A tryptophan stands out on the largely helical face of a DUF5071 domain-containing protein from Bacillales, the target of the antibody Fv examined here. Around it lie other aromatic rings and several acidic side chains.

Target sequence: MIKKMDRAQVLPLLPSLLEWIQDMNWPVARGVLELLLTFPEEIVPHVQNVLTLSDDDSWKYFILNHLVNYLPLESRMQFKEYLTRVAEAPTESELYEELNEIAKEILDTI

Starting Fv: VH: QVQLQQPGSELVRPGASVKLSCKASGYSLKNRFIHWVKQRPGQGLEWIGNIFTSDGDTNYNEKFKRKATLTVDTSSNTAYMELSSLTSEDSAVYFCTVDLRPYWGQGTSVTVSS VL: DVVMTQTPLSLPVSLGDQASISCRSSQSLESPIGPIQLHWYLQKPGQSPKLLIYKVSNRYSGVPDRFSGSGSGTDFTLKISRVEAEDLGVYFCSQTNLDSATFGGGTKLEIK

Folding the sequences together gives this model.
């Protein structure tokens, strides 16, 4: 159903859709992720907000691995500062969740 | 140190079932896919399926839908694969891996023998 | 239902040779929006596969620079510029999407 909305209807929902994925089961979450990937520029500031404001590092790993990893180069580059900090100076939680490793992998493609 | 611990071998009889374990240590399984991969001697790698650890959702290669059942116990950080109605075609090494990343178990060698 | 085809099945070499391994997919692995999810593994006898190259051309940590990956569309190549004894084994390509994966049939790199 969400995939049948036009782009103008979806744009204002991007932050809500990104927030809602966390509570969705995988089949629904996959569909929403595929939709978000059709907004590769517009989703960037909302992902940046999740990465800076959330304290759920397991969720940040999921977002990096399954959303940021699939974005075009121009979008991935906009995470370079965040990814560099996580790769070089991870917190204990980020290290346990291996955010430093996924950050290195994304950085290698930039 | 990240490890995916799998038992080394299982000897089972045709027609029986076996449940293989894959225990993670030093690594979070939360919000991860655990994949299982089959390798028969002299053959390549076959993807069996995966399980998403947060909700238990499974995706199977059609070839394995009636052969394999994937589960996860998040409290023990352990994933399981049960193989049913075993035949000689099921004799293989079975690997688990998290997100198909660098962390792979060492594999369990299942031998189906009468 | 992506099929990955590797050639050759066996690649005999002398130490110091260049080696080249091909991986072809039954459909394009191009993403309109992101990097190609094509990866290479090395499996030595009695061991699990070890990641070498991810996303076509990126070497995993600790992988020597004599390994390189390239390709696009349906055609991908792993090259070893100067084969060493530790490089012997079976090489697999793989492709992944959000909830599935497939593997090539493998290429055995061995001494001739």
């Amino acid at each position: 159903m969400i995939k049948k909305m036009d782009r103008a209807q979806v744009l204002p929902l991007l932050p809500s859709l990104l927030e809602w994925i966390q509570d969705m089961n995988w089949p629904v979450a996959r569909g929403v992720l595929e939709l978000l990937l059709t907004f590769p520029e517009e989703i960037v500031p909302h992902v940046q907000n999740v990465l800076t404001l959330s304290d759920d590092d397991s969720w940040k790993y999921f977002i990096l691995n399954h959303l940021v990893n699939y974005l075009p180069l121009e979008s991935r580059m906009q995470f370079k500062e965040y990814l560099t900090r996580v790769a070089e100076a991870p917190t204990e939680s980020e290290l346990y969740e291996e955010l430093n490793e996924i950050a290195k992998e994304i950085l290698d493609t930039i | 140190q990240v490890q995916l611990q799998q038992p080394g071998s299982e000897l089972v009889r045709p027609g029986a079932s076996v449940k293989l374990s894959c225990k993670a240590s030093g690594y979070s399984l939360k919000n991860r896919f655990i994949h299982w991969v089959k390798q028969r001697p002299g053959q390549g790698l076959e993807w069996i399926g995966n399980i998403f650890t947060s909700d238990g959702d499974t995706n199977y290669n059609e070839k394995f839908k009636r052969k394999a059942t994937l589960t996860v116990d998040t409290s023990s950080n352990t994933a399981y694969m049960e193989l049913s109605s075993l035949t000689s075609e099921d004799s293989a090494v079975y690997f688990c891996t998290v997100d198909l990343r660098p962390y792979w178990g060492q594999g369990t060698s299942v031998t189906v023998s009468s | 239902d992506v099929v990955m085809t590797q050639t050759p099945l066996s690649l005999p070499v002398s130490l110091g040779d260049q080696a080249s391994i091909s991986c072809r997919s039954s459909q394009s692995l191009e993403s309109p929006i992101g990097p190609i999810q094509l990866h290479w593994y090395l499996q030595k006898p009695g061991q699990s596969p070890k990641l070498l190259i991810y996303k076509v051309s990126n070497r995993y940590s600790g992988v020597p620079d004599r390994f390189s990956g390239s390709g696009s569309g349906t055609d991908f190549t792993l090259k070893i510029s100067r084969v060493e004894a530790e490089d012997l084994g079976v090489y697999f390509c793989s492709q992944t999407n959000l909830d599935s994966a497939t593997f090539g049939g493998g290429t055995k790199l061995e001494i001739k």

The structures and effects described here all come from computational prediction, and none has been measured in a laboratory. Residues are numbered sequentially along each chain. Each variant is built on and compared with the reference, the best design up to that point.

## Heavy-chain R32 and D99

The first variant is heavy-chain R32->K/D99->P. R32 rests against target Y61 and holds target E97 through a salt bridge and a hydrogen bond to its backbone, while D99 hydrogen-bonds to Y61. The pair is predicted to destabilize the complex severely. No reliable pose emerges, and the mutations cannot be separated here, although proline would remove a hydrogen-bonding side chain and constrain CDR-H3.

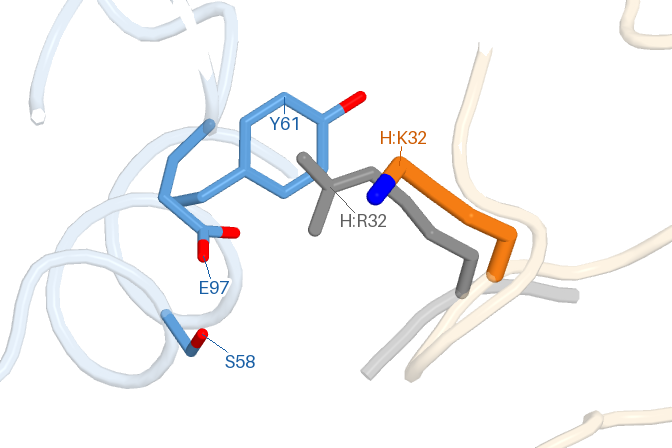
Heavy-chain R32->K near target S58, Y61 and E97, with the old side chain gray, the new one orange and the target's residues blue. Only one of the repeated predictions is pictured each time, with dashes for its possible hydrogen bonds; the discussion ignores those that don't recur across predictions.

## Heavy-chain N31

Heavy-chain N31->Y replaces an asparagine that hydrogen-bonds to target S58 and touches F62. The change is predicted to be harmless but brings no gain, so the reference stays. Tyrosine lies against target S58, W59 and F62, perhaps making up for the lost hydrogen bond, while heavy-chain S28 loses its packing with target E97.

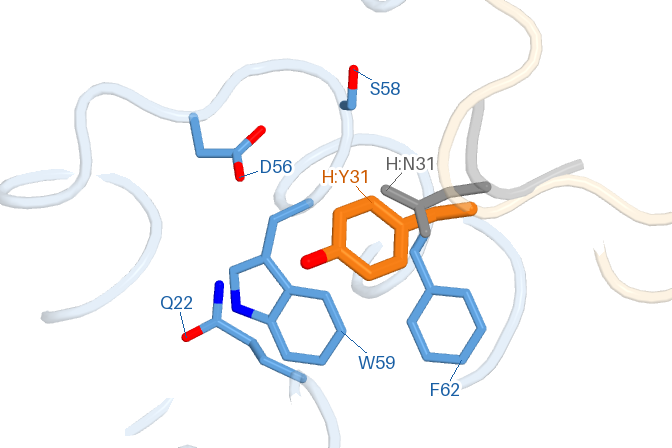
Heavy-chain N31->Y with target Q22, D56, S58, W59 and F62.

## Light-chain G34

Light-chain G34->W alters a CDR-L1 glycine that just grazes target Y70, L71 and P72. Predicted binding diminishes sharply, and the model finds no convincing pose. There may be no room for an indole, or the loop may need glycine's flexibility.

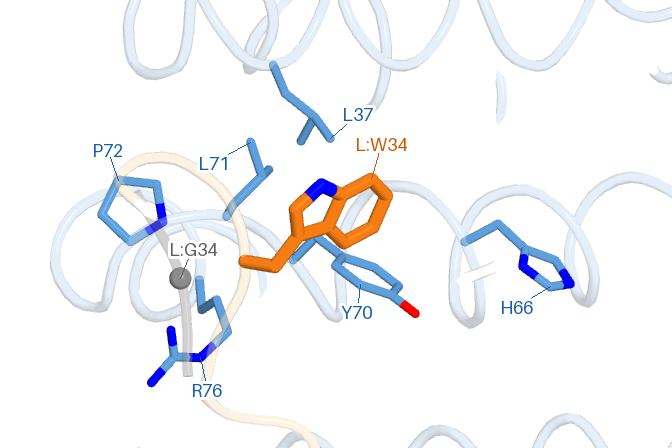
Light-chain G34->W, laid onto the earlier pose, with target L37, H66, Y70, L71, P72 and R76.

## Light-chain R59 and L98

In light-chain R59->G/L98->G, the arginine only brushes target D108, whereas the leucine nestles against target W26, R30 and Y70. The variant is predicted to be harmful, and its placement is uncertain. Losing leucine's nonpolar surface is the likelier cause, though neither mutation is tested alone.

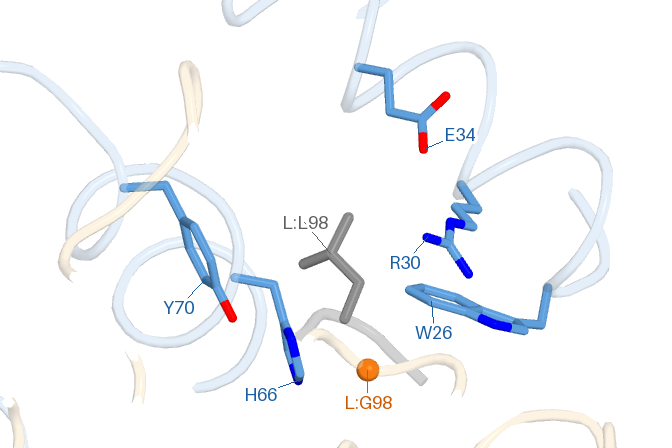
Light-chain L98->G, laid onto the earlier pose, with target W26, R30, E34, H66 and Y70.

## Heavy-chain R32 and F52

Heavy-chain R32->K/F52->Y changes the salt-bridge partner of target E97 and a ring that contacts target W26 and F62. Predicted binding is essentially unchanged, and the reference is retained. Lysine keeps the salt bridge and the Y61 contact without the backbone hydrogen bond, and tyrosine keeps phenylalanine's partners. This tolerance points to D99->P as the probable problem in the first variant.

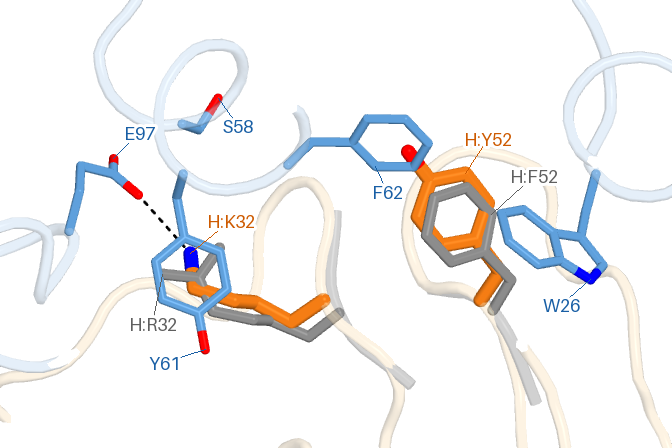
Heavy-chain R32->K/F52->Y with target W26, S58, Y61, F62 and E97.

## Heavy-chain F52 and D99

Heavy-chain F52->M/D99->K replaces the ring beside target W26 and F62 and the aspartate bonded to target Y61. A large destabilization is predicted, with no dependable pose. Either the loss of aromatic packing or the charge reversal in CDR-H3 could be responsible.

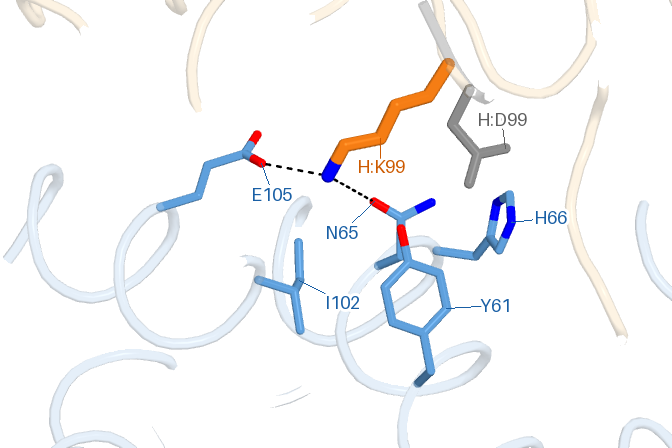
Heavy-chain D99->K with target Y61, N65, H66, I102 and E105.

## Light-chain Y54

Light-chain Y54->N affects a framework tyrosine that lies against target E105 and D108 and hydrogen-bonds to the latter. The mutation is predicted to boost binding, and the variant becomes the reference. Asparagine makes only glancing contact with target E105 and T109, but hydrogen bonds appear from the light-chain S61 backbone to target D108 and from light-chain D99 to target W26. The smaller residue may let the light chain settle more favorably.

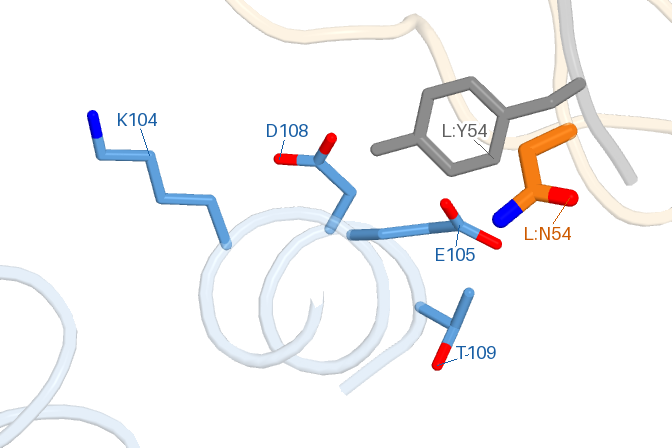
Light-chain Y54->N with target K104, E105, D108 and T109.

## Heavy-chain R32

Heavy-chain R32->H changes the arginine that engages target Y61 and E97. This is predicted to diminish binding. Histidine still touches Y61 but loses its hold on E97, and a new hydrogen bond from light-chain Y60 to target E101 does not compensate. Since lysine is tolerated, the position seems to need a long, positively charged side chain.

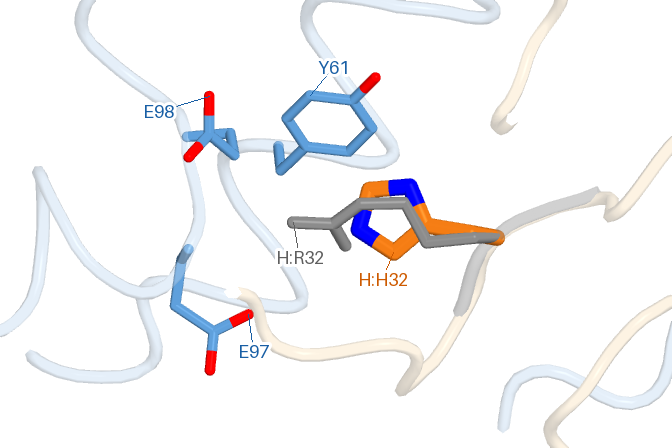
Heavy-chain R32->H with target Y61, E97 and E98.

## Heavy-chain R101

Heavy-chain R101->M replaces a CDR-H3 arginine that touches target I102 and forms a salt bridge with target E105. The result is predicted to be very harmful, and no trustworthy pose is found. Methionine is long and flexible but uncharged, which suggests that the polar, charged tip is what matters.

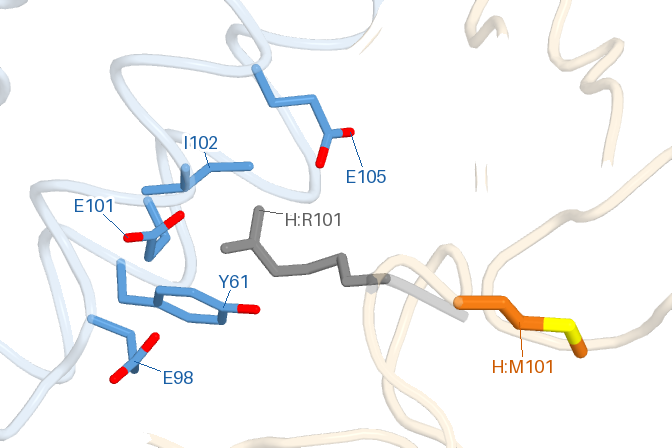
Heavy-chain R101->M, laid onto the earlier pose, with target Y61, E98, E101, I102 and E105.

## Heavy-chain D99 and light-chain N58

The next variant is heavy-chain D99->I/light-chain N58->D. In the reference, D99 hydrogen-bonds to target Y61 and N65, and N58 sits against target D108 and T109. The combination is predicted to destabilize the complex greatly, leaving its arrangement unresolved. Isoleucine cannot supply those side-chain hydrogen bonds, and the new aspartate may repel D108.

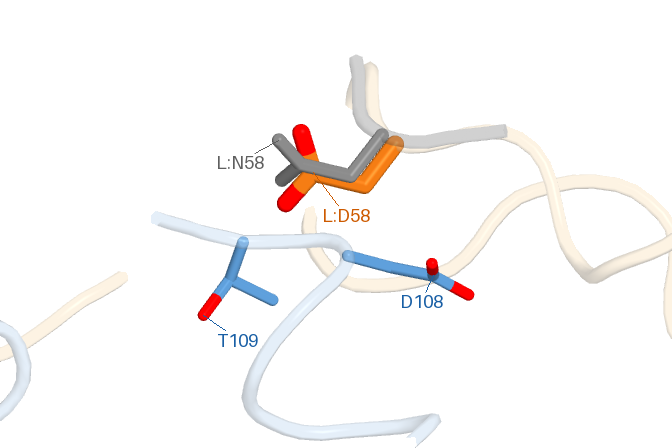
Light-chain N58->D with target D108 and T109.

## Heavy-chain Y27 and N31

Heavy-chain Y27->P/N31->V removes a tyrosine that touches target E98 and the asparagine bonded to target S58. The pair is predicted to be helpful and is carried into the reference. Valine meets target F62, a plausible nonpolar match, while proline only skims target Y96 and E97. The heavy-chain G26 backbone gains a hydrogen bond to Y96, as heavy-chain S28 loses its backbone bond to Y96 and its packing with Y96 and E97. Neither mutation can be credited alone.

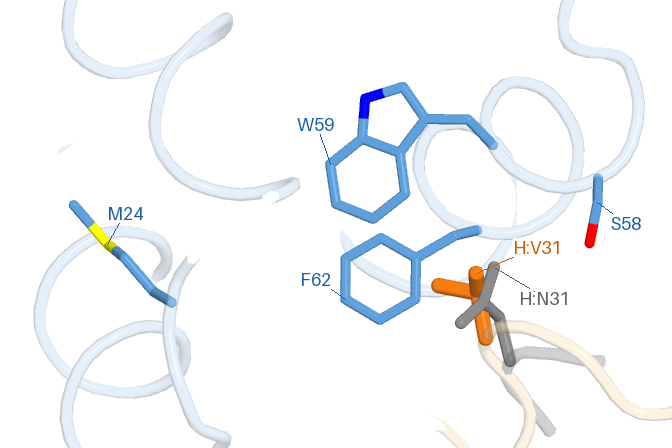
Heavy-chain N31->V with target M24, S58, W59 and F62.

## Heavy-chain R101 in the updated reference

Heavy-chain R101->M is now applied where the arginine lies along target Y61, E101, I102 and E105, hydrogen-bonding to Y61 and the E101 backbone and pairing with E105. Predicted binding again falls steeply, without a credible pose. The apparent need for arginine's polar end thus persists after the changes in CDR-H1.

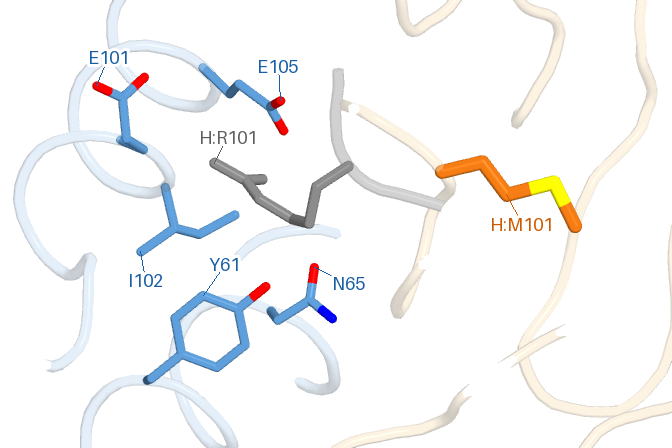
Heavy-chain R101->M, laid onto the earlier pose, with target Y61, N65, E101, I102 and E105.

## Light-chain P35 and N58

Light-chain P35->R/N58->K replaces a proline resting on target Y70 and the asparagine beside target D108 and T109. The variant is predicted to be strongly harmful. Lysine keeps asparagine's partners, but the new arginine reaches target T109 and R76, where like charges probably repel. Hydrogen bonds from heavy-chain D99 to target Y61 and light-chain S61 to target D108 also vanish, as does the contact of heavy-chain R101 with target I102.

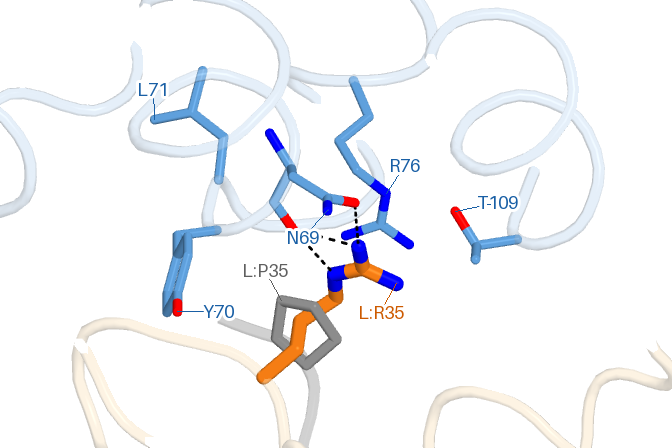
Light-chain P35->R with target N69, Y70, L71, R76 and T109.

## Heavy-chain F33

Heavy-chain F33->L exchanges a ring that lies against target W26 and H66. It is predicted to diminish binding substantially. Leucine touches the same residues, but heavy-chain D99 loses its bond to target Y61 and heavy-chain R101 its contact with target I102, despite a new salt bridge from heavy-chain K30 to target D56. The flat ring may both suit its aromatic neighbors and help position CDR-H3.

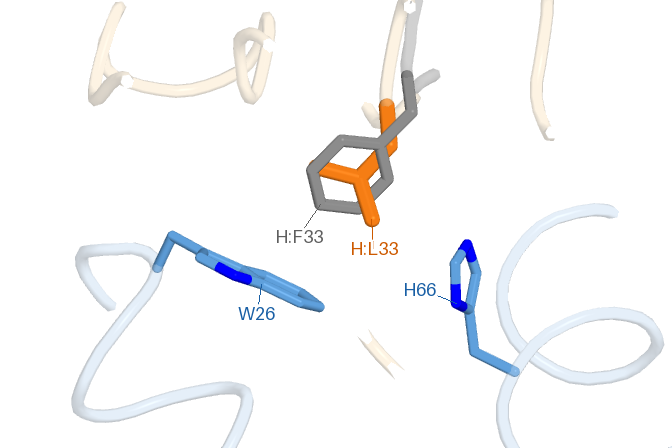
Heavy-chain F33->L with target W26 and H66.

## Heavy-chain P27 and light-chain N97

In heavy-chain P27->A/light-chain N97->D, the proline has only marginal contact with target Y96 and E97, and the asparagine's backbone hydrogen-bonds to target Y70. The pair is predicted to stabilize the complex and becomes the reference. Aspartate keeps that bond and adds a salt bridge to target R30. Alanine touches target E98, and heavy-chain S28 regains its contacts with Y96 and E97, although the heavy-chain G26 bond to Y96 and R101 contact with target I102 are lost. Charge pairing and a freer CDR-H1 could both contribute.

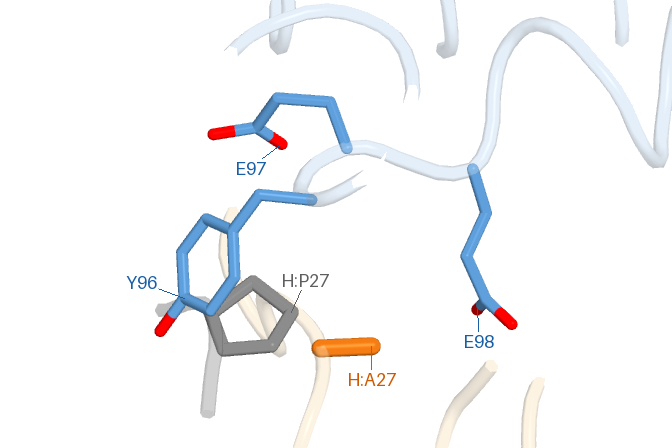
Heavy-chain P27->A with target Y96, E97 and E98.

## What the predictions favor

The best design carries heavy-chain Y27->A/N31->V and light-chain Y54->N/N97->D. It is predicted to bind far better than the starting Fv, with a confidently modelled interface.

Final Fv: VH: QVQLQQPGSELVRPGASVKLSCKASGASLKVRFIHWVKQRPGQGLEWIGNIFTSDGDTNYNEKFKRKATLTVDTSSNTAYMELSSLTSEDSAVYFCTVDLRPYWGQGTSVTVSS VL: DVVMTQTPLSLPVSLGDQASISCRSSQSLESPIGPIQLHWYLQKPGQSPKLLINKVSNRYSGVPDRFSGSGSGTDFTLKISRVEAEDLGVYFCSQTDLDSATFGGGTKLEIK

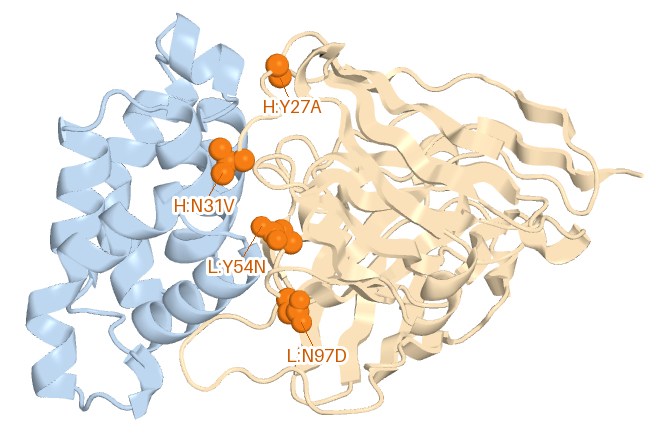
The final complex, with the target pale blue, the binder pale orange and side chains that differ from the start as orange spheres.

Around target W26, the predictions favor phenylalanine at heavy-chain 33, an aromatic ring at heavy-chain 52 and leucine at light-chain 98. Complementary charges flank this patch: arginine or lysine at heavy-chain 32 for target E97, arginine at heavy-chain 101 for target E105, and aspartates at light-chain 97 and 99 for target R30. Heavy-chain D99 bonds to target Y61, and every variant replacing it fares poorly, though always alongside another mutation.

Heavy-chain 27 and 31 are more permissive, and light-chain 54 does better with asparagine than tyrosine. The predictions argue against tryptophan at light-chain 34 and against giving up the positive charge at heavy-chain 32 or 101. More tentatively, they disfavor a positive charge near target R76 or a negative one beside target D108.